Researcher: The surface to be covered is a stretch of strands with neighbouring helices, mixing hydrophobic and charged side chains, on ketohydroxyglutarate aldolase from Micrococcaceae.

The target sequence is: MDETRGTTPAQSVTFIVTLQEHYLGRVQEVTEGLEAAGLTIDKVLGTLGQVVGHGDDSGRARMAGVLGVESVVAERRFGIAPPDSGIQ

The starting design, a 64-residue minibinder, is: SNPEEEKEAREIARYGERSLRQFKRRAKAGDGDAARQFKRTLKKFRKVAEKYPEFFPGFEEIVQ

This is the structural model for those sequences.
């Protein structure tokens, strides 16, 4: 069960965190709370009121309790590299 | 032109589309909270797509 090597990040889950509407002017306070709850922030989508990050699945409940968080959605990823990295 | 706003719009096109598709998929599976999040996120996504339509070529497909 625990034969995973350190070459691949173990149990790295992508989270999409939706912020409460009235905290959209105070995103830094929310992101600081999310980091304290265990989220490594990848991107802040201030216009959507969302924060994208990754971390351990065990932190989902802590992140949901952070002041200014409306919801936390986990995105399960397979270990497949994307063939197309984005639009210029 | 506002380069900081354009940079954020590109990020929204990249990540916002993913979250919309996830919310729609979960709502179809019966998750009522995901249905609410889809509608809220779509409203905000649409505002950005109206301002920068060239960044969102797949937008109308998501709305269907």
């Amino acid at each position: 069960m625990d034969e995973t090597r350190g070459t691949t990040p173990a149990q790295s889950v992508t989270f999409i965190v939706t912020l409460q509407e009235h905290y959209l002017g105070r995103v830094q306070e929310v992101t600081e709370g999310l980091e304290a709850a265990g989220l490594t922030i990848d991107k802040v989508l201030g216009t959507l009121g969302q924060v994208v990050g990754h971390g351990d699945d065990s932190g989902r409940a802590r992140m949901a309790g952070v002041l200014g968080v409306e919801s936390v959605v986990a995105e399960r990823r397979f270990g497949i590299a994307p063939p197309d990295s984005g639009i210029q | 032109s506002n380069p900081e706003e354009e940079k954020e719009a590109r990020e929204i096109a990249r990540y916002g589309e993913r979250s919309l598709r996830q919310f729609k998929r979960r709502a179809k599976a019966g998750d009522g909270d995901a249905a609410r999040q889809f509608k809220r996120t779509l409203k905000k996504f649409r505002k950005v797509a109206e301002k920068y339509p060239e960044f969102f070529p797949g937008f109308e497909e998501i709305v269907q």

Modeller: The structures and binding changes here are all computed, and none is measured. Each round makes replacements in the current lead, the best binder so far.

Researcher: What's the likely effect of R36Q, in the binder's second helix?

Modeller: Likely a loss in binding. Neither the start nor this variant has a reliably predicted position on the target, so contacts cannot explain it. The start remains the lead.

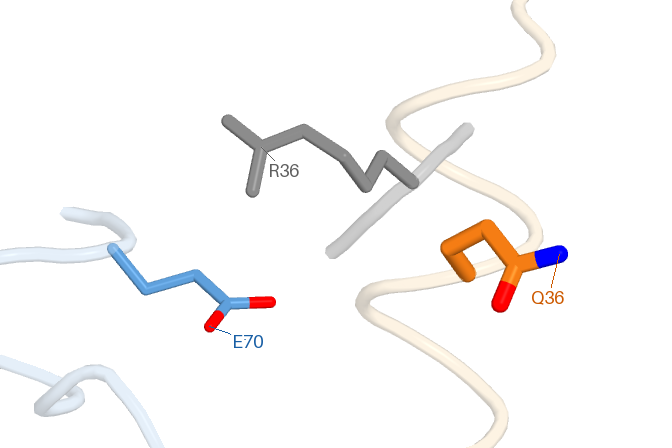
R36Q is shown near target E70, with the old side chain gray, the new one orange and the target residue blue. The close-ups each come from a single predicted structure, whose polar contacts are dashed; the description keeps to bonds found in a majority of the models.

Researcher: Does Q37K+R40S, in the same helix, bind more tightly than the current lead?

Modeller: No, predicted binding is weaker. The binder's placement is still uncertain, and the effects of the two replacements cannot be separated.

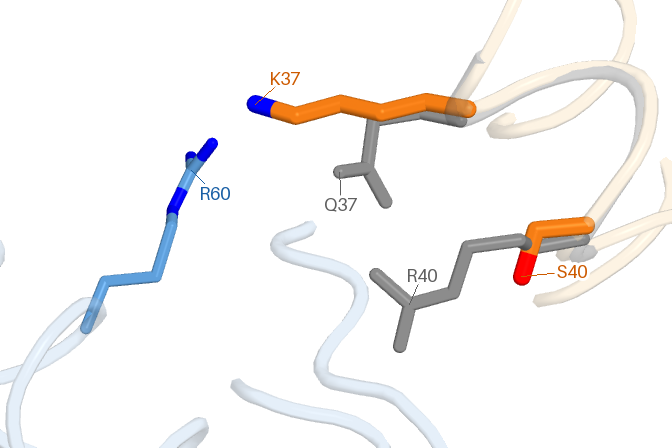
Q37K+R40S is shown with target R60, the old binder laid onto the new pose.

Researcher: Will the target be bound less tightly after D33K+F45Y, also in the second helix?

Modeller: No, far more tightly in the prediction. The binder now takes a well-defined position. Its K33 lies against target E70 and hydrogen-bonds to that residue's backbone, while its Y45 grazes target L48. Removing a negative charge near a glutamate plausibly helps, but neither replacement can take the credit alone. Both carry forward.

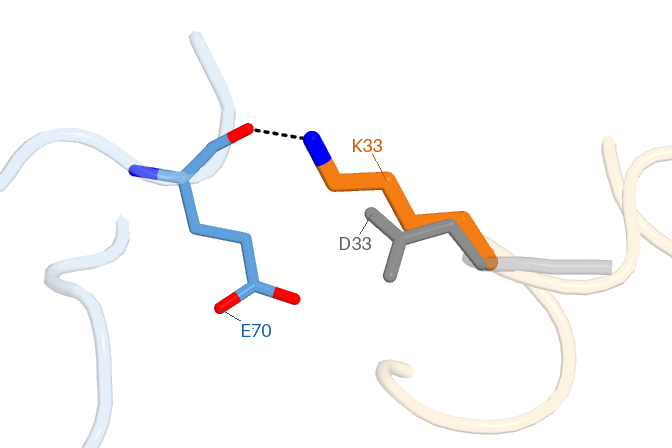
D33K is shown with target E70, the old binder laid onto the new pose.

Researcher: Is Y15T, in the first helix, a poorer binder than the current lead?

Modeller: Yes, it is predicted to be far poorer. Binder Y15 rests against target I16, K43, L45 and V52. Threonine is probably too short to span that patch, and with it the binder's placement becomes uncertain again.

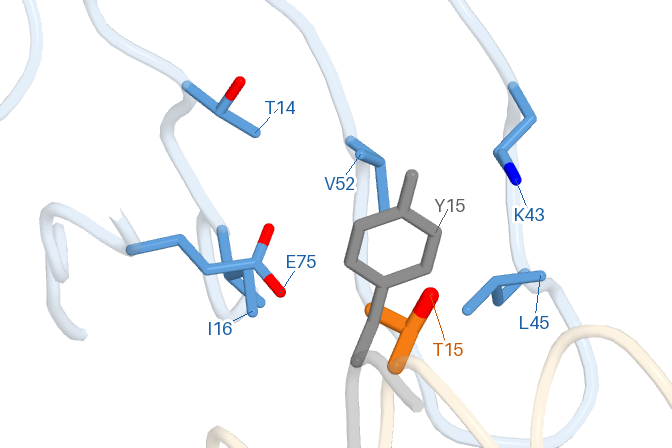
Y15T is shown with target I16, K43, L45 and V52.

Researcher: What's the effect of R14K+S19R, in that helix?

Modeller: Negative, and predicted to be strongly so. In the lead, binder R14 forms a salt bridge with target E75, and binder S19 hydrogen-bonds to target Q50. The variant cannot be placed reliably. Arginine may crowd the space that serine fits, though the shorter lysine could also contribute.

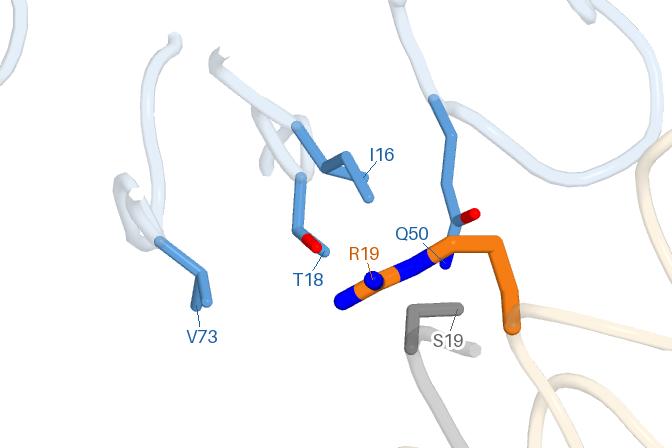
S19R is shown with target I16, T18, Q50 and V73.

Researcher: In your view, is Q37K alone a gain or a loss?

Modeller: Seemingly a loss, as modelled. Binder Q37 hydrogen-bonds to target E70, whereas lysine only lies against it, and binder K33 also loses its bond to that residue's backbone. A positive charge beside a glutamate does not guarantee a salt bridge.

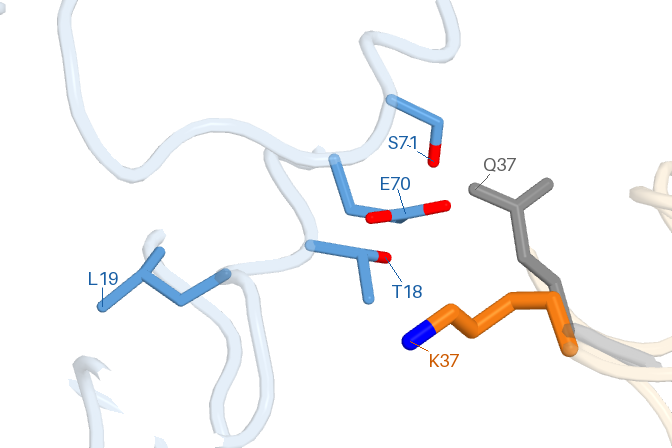
Q37K is shown with target T18, L19, E70 and S71.

Researcher: What's the likely effect of F23Y, in the first helix?

Modeller: Likely no real change. Binder F23 lightly brushes target T18, S71 and V73. Tyrosine hydrogen-bonds to the first two and rests on the third, but those bonds may only repay the cost of taking its hydroxyl out of water. The lead keeps phenylalanine.

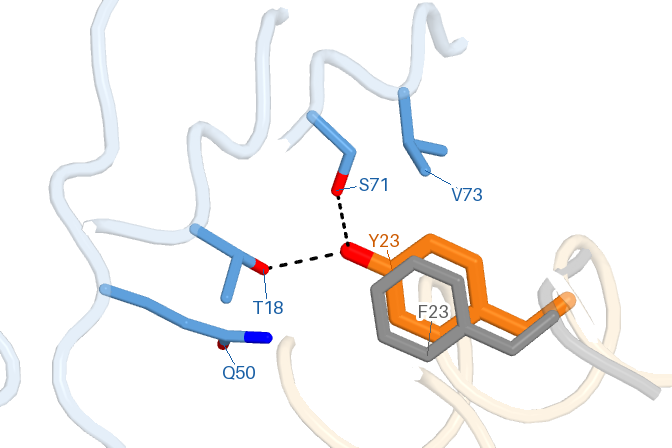
F23Y is shown with target T18, Q50, S71 and V73.

Researcher: Does Q37L bind more tightly than the current lead?

Modeller: Yes, it is predicted to. Leucine gives up the hydrogen bond to target E70 but stays against it, and binder Q22 gains a bond to the backbone of target A74. Since lysine fares worse here, an uncharged side chain that packs well and favors a helix may matter more than the polar bond. Q37L joins the lead.

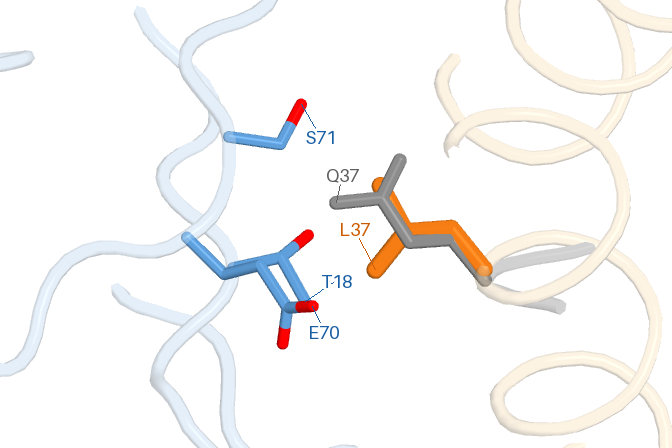
Q37L is shown with target T18, E70 and S71.

Researcher: Will the target be bound less tightly after E11R+Y45L, one in each helix?

Modeller: Yes, far less tightly, by the prediction. Binder E11 forms a salt bridge with target K43, and arginine puts a like charge there instead. Binder L45 packs against target L48, but hydrogen bonds from binder E8 to target T47 and from binder Q22 to target A74 disappear. New bonds from binder R26 to target S71 and V72 do not compensate. Repulsion is a plausible cause, though this pair alone cannot establish it.

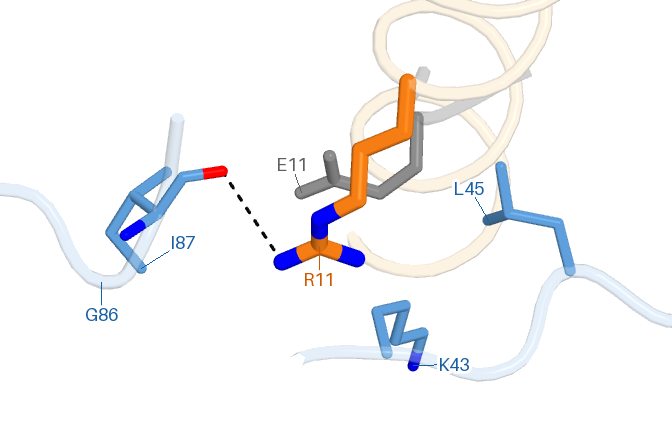
E11R is shown with target K43, L45, G86 and I87.

Researcher: Is K33R+R40Y a poorer binder than the current lead?

Modeller: Yes, it is expected to be poorer. Binder R40 forms salt bridges with target E21 and E70 and bonds to the backbone of target L19, while tyrosine merely leans on E21. Binder R33 trades a backbone bond for a salt bridge with target E70, and binder E8 and Q22 each lose a bond to the target backbone. Losing the R40 network may outweigh the new bridge.

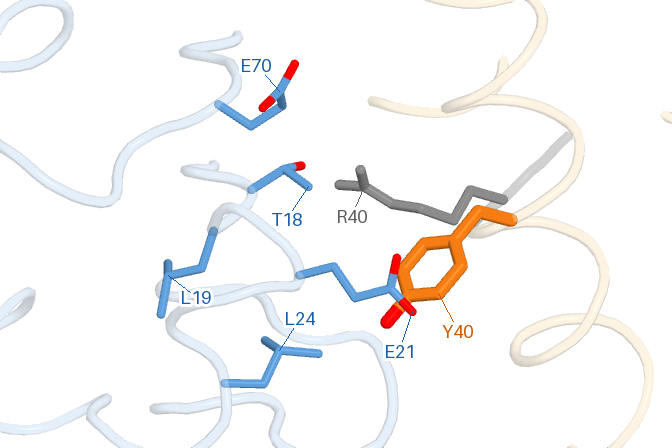
R40Y is shown with target L19, E21, L24 and E70.

Researcher: What's the effect of Y45L alone?

Modeller: Negative, as computed. Leucine touches target L48 more fully than tyrosine does, and binder R14 and R26 gain polar contacts, yet binder E8 and Q22 again lose their hydrogen bonds. Closer local packing may shift the binder unfavorably. The loss is smaller than with E11R+Y45L, suggesting that E11R does harm of its own.

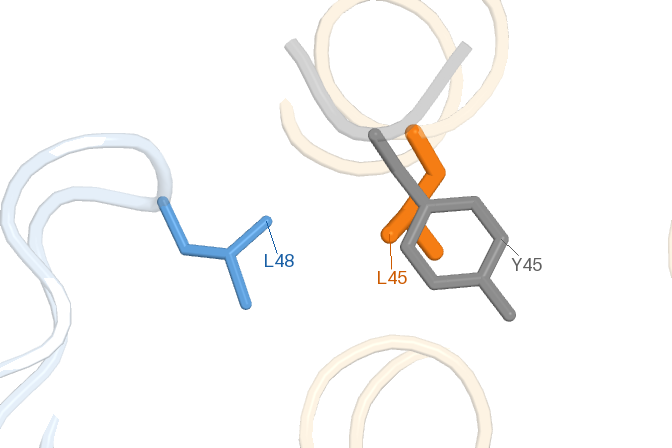
Y45L is shown with target L48.

Researcher: Would you call F23V a gain or a loss?

Modeller: Seemingly a large loss in predicted binding. In the current lead, F23 sits against target S71 and V73, whereas valine scarcely reaches V73. Binder S19 and L37 pick up packing on target I16 and T18, respectively, but apparently cannot make up for the ring.

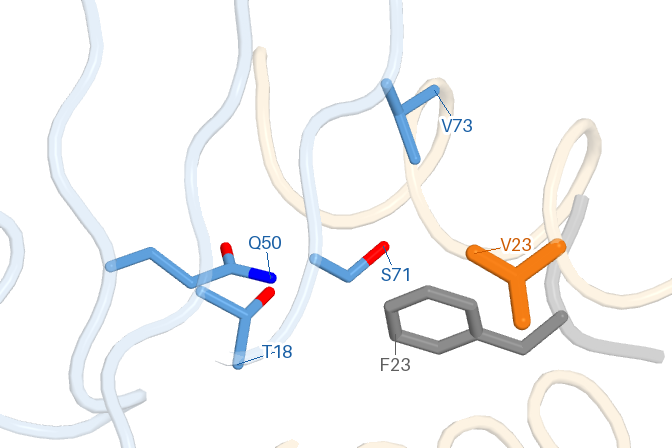
F23V is shown with target T18, Q50, S71 and V73.

Researcher: What's the likely effect of F38L, in the second helix?

Modeller: Likely a loss in binding. Neither side chain keeps contact with the target, yet the salt bridge from binder E11 to target K43 goes. The phenylalanine may support the binder's own fold, but the contacts do not settle that.

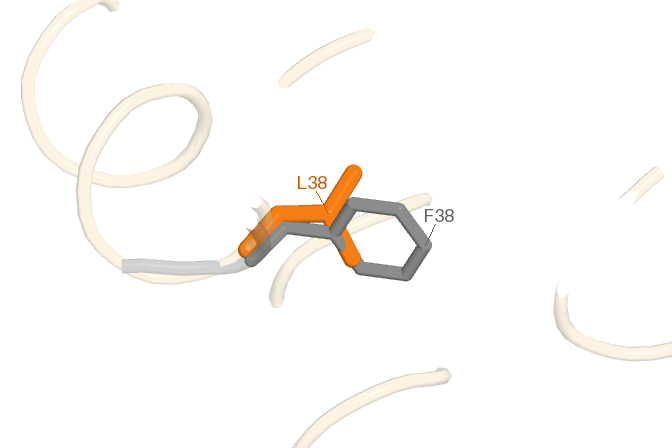
F38L is shown with no target residue close enough to draw.

Researcher: Does F23S bind more tightly than the current lead?

Modeller: No, modelled binding is far weaker. Serine loses the ring's contact with target S71 and V73. Binder R18 and R40 also lose salt bridges to target E75 and E21, respectively, and binder Q22 loses its bond to target A74. As with valine, a small side chain seems unable to fill this site.

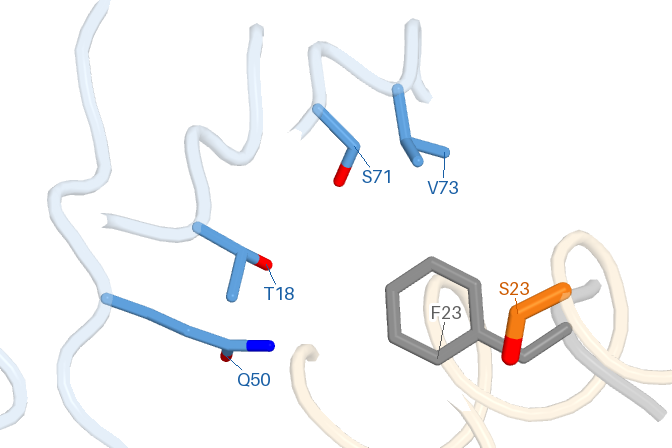
F23S is shown with target T18, Q50, S71 and V73.

Researcher: Will the target be bound less tightly after F23Y+T41L?

Modeller: Yes, less tightly in the prediction. Tyrosine again bonds to target T18 and S71, and leucine in the second helix presses on target T18 and L48, which threonine only skims. However, salt bridges from binder E11 to target K43 and binder R40 to target E70 are lost. F23Y alone is neutral on an earlier lead, so suspicion falls on the bulkier leucine or on the combination.

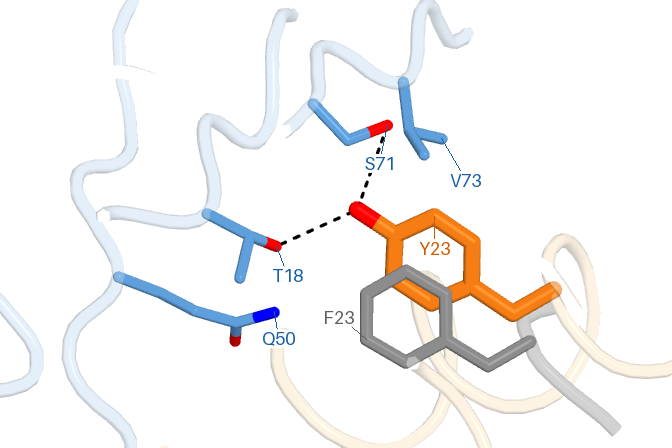
F23Y is shown with target T18, Q50, S71 and V73.

Researcher: Is R18I, in the first helix, a poorer binder than the current lead?

Modeller: No, it is predicted to be a better one. Isoleucine keeps arginine's packing on target I16 and E75, although the salt bridge to E75 goes, as does the bond from binder E8 to the backbone of target T47. A compact hydrophobic side chain may suit target I16 better, and exposed salt bridges often contribute little. R18I carries forward.

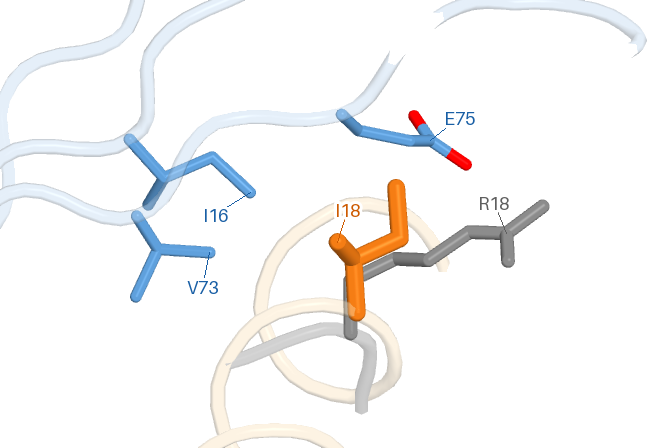
R18I is shown with target I16, V73 and E75.

Researcher: What's the effect of I12R+R40K?

Modeller: Negative, with a large predicted loss. Binder I12, in the first helix, rests on target T47 and L48, but arginine keeps only L48. Binder K40 retains the salt bridge to target E21 but not the one to E70. Binder Y45 gains contacts, while packing on target K43 and the bridge from binder K44 to target E21 go. Either replacement could be responsible.

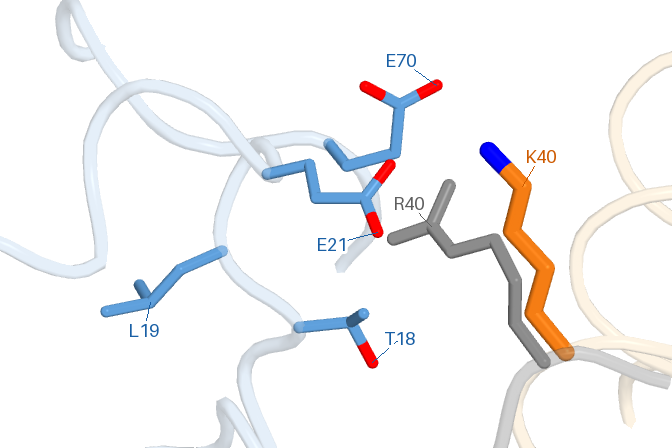
R40K is shown with target T18, L19, E21 and E70.

Researcher: Is I12L a gain or a loss, in your view?

Modeller: Seemingly a loss, as computed. Leucine still touches target T47 and L48 and adds target L45, so the contacts do not explain it. Isoleucine's branching may simply fit better.

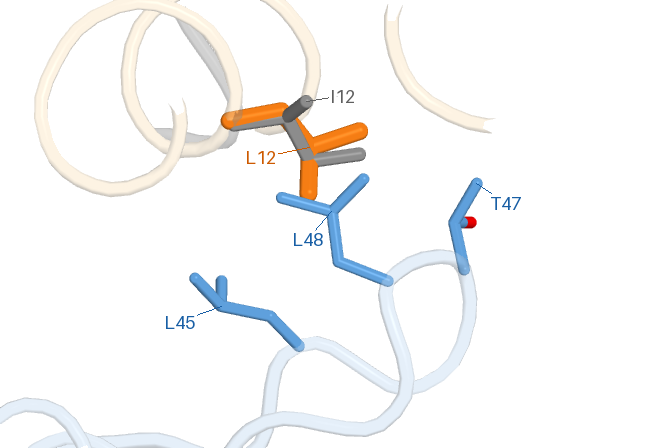
I12L is shown with target L45, T47 and L48.

Researcher: What's the likely effect of A49F, in the second helix?

Modeller: Likely no real change. Neither side chain makes lasting contact with the target, so the ring appears to add nothing, and alanine stays.

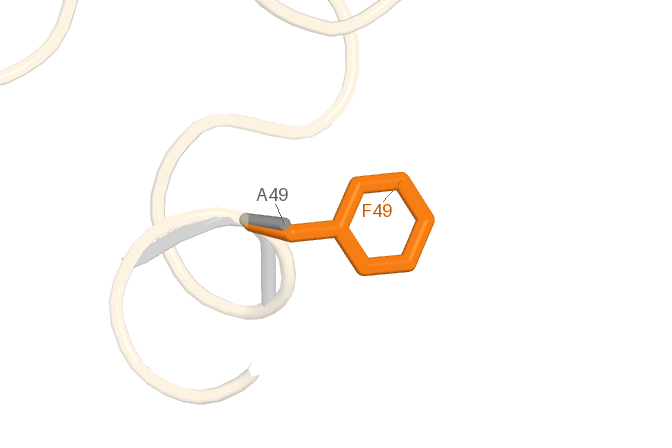
A49F is shown with no target residue close enough to draw.

Researcher: Which design ranks highest overall?

Modeller: The one carrying R18I+D33K+Q37L+F45Y, which has a confidently modelled interface and is predicted to bind far better than the start.

Its sequence is: SNPEEEKEAREIARYGEISLRQFKRRAKAGDGKAARLFKRTLKKYRKVAEKYPEFFPGFEEIVQ

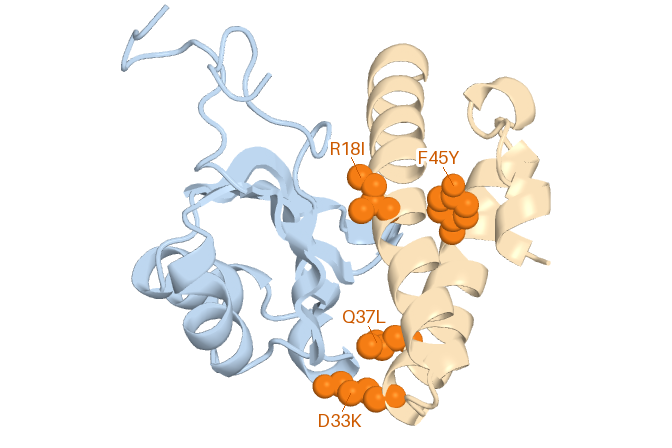
The whole final complex is shown with the target pale blue, the binder pale orange and the side chains that differ from the start as orange spheres.

Researcher: What does this target want from a binder?

Modeller: On the binder's first helix, the predictions favor aromatic rings at 15, over target I16, K43, L45 and V52, and at 23, over target S71 and V73. They favor isoleucine at 12, against target T47 and L48, and at 18, against target I16. Around that packing, binder E11 pairs with target K43, and binder E8, S19, Q22 and R26 supply hydrogen bonds.

On the second helix, they favor arginine at 40 between target E21 and E70, lysine at 33 and leucine at 37 beside target E70, and tyrosine over leucine at 45. The evidence for binder positions 11, 19, 33 and 40 comes from paired replacements, so it is less certain.

The predictions argue against shrinking the binder's rings at 15 and 23, or even at 38, which lies off the interface. They also disfavor placing a positive charge beside target K43, and gaining one closer contact at the expense of polar contacts elsewhere.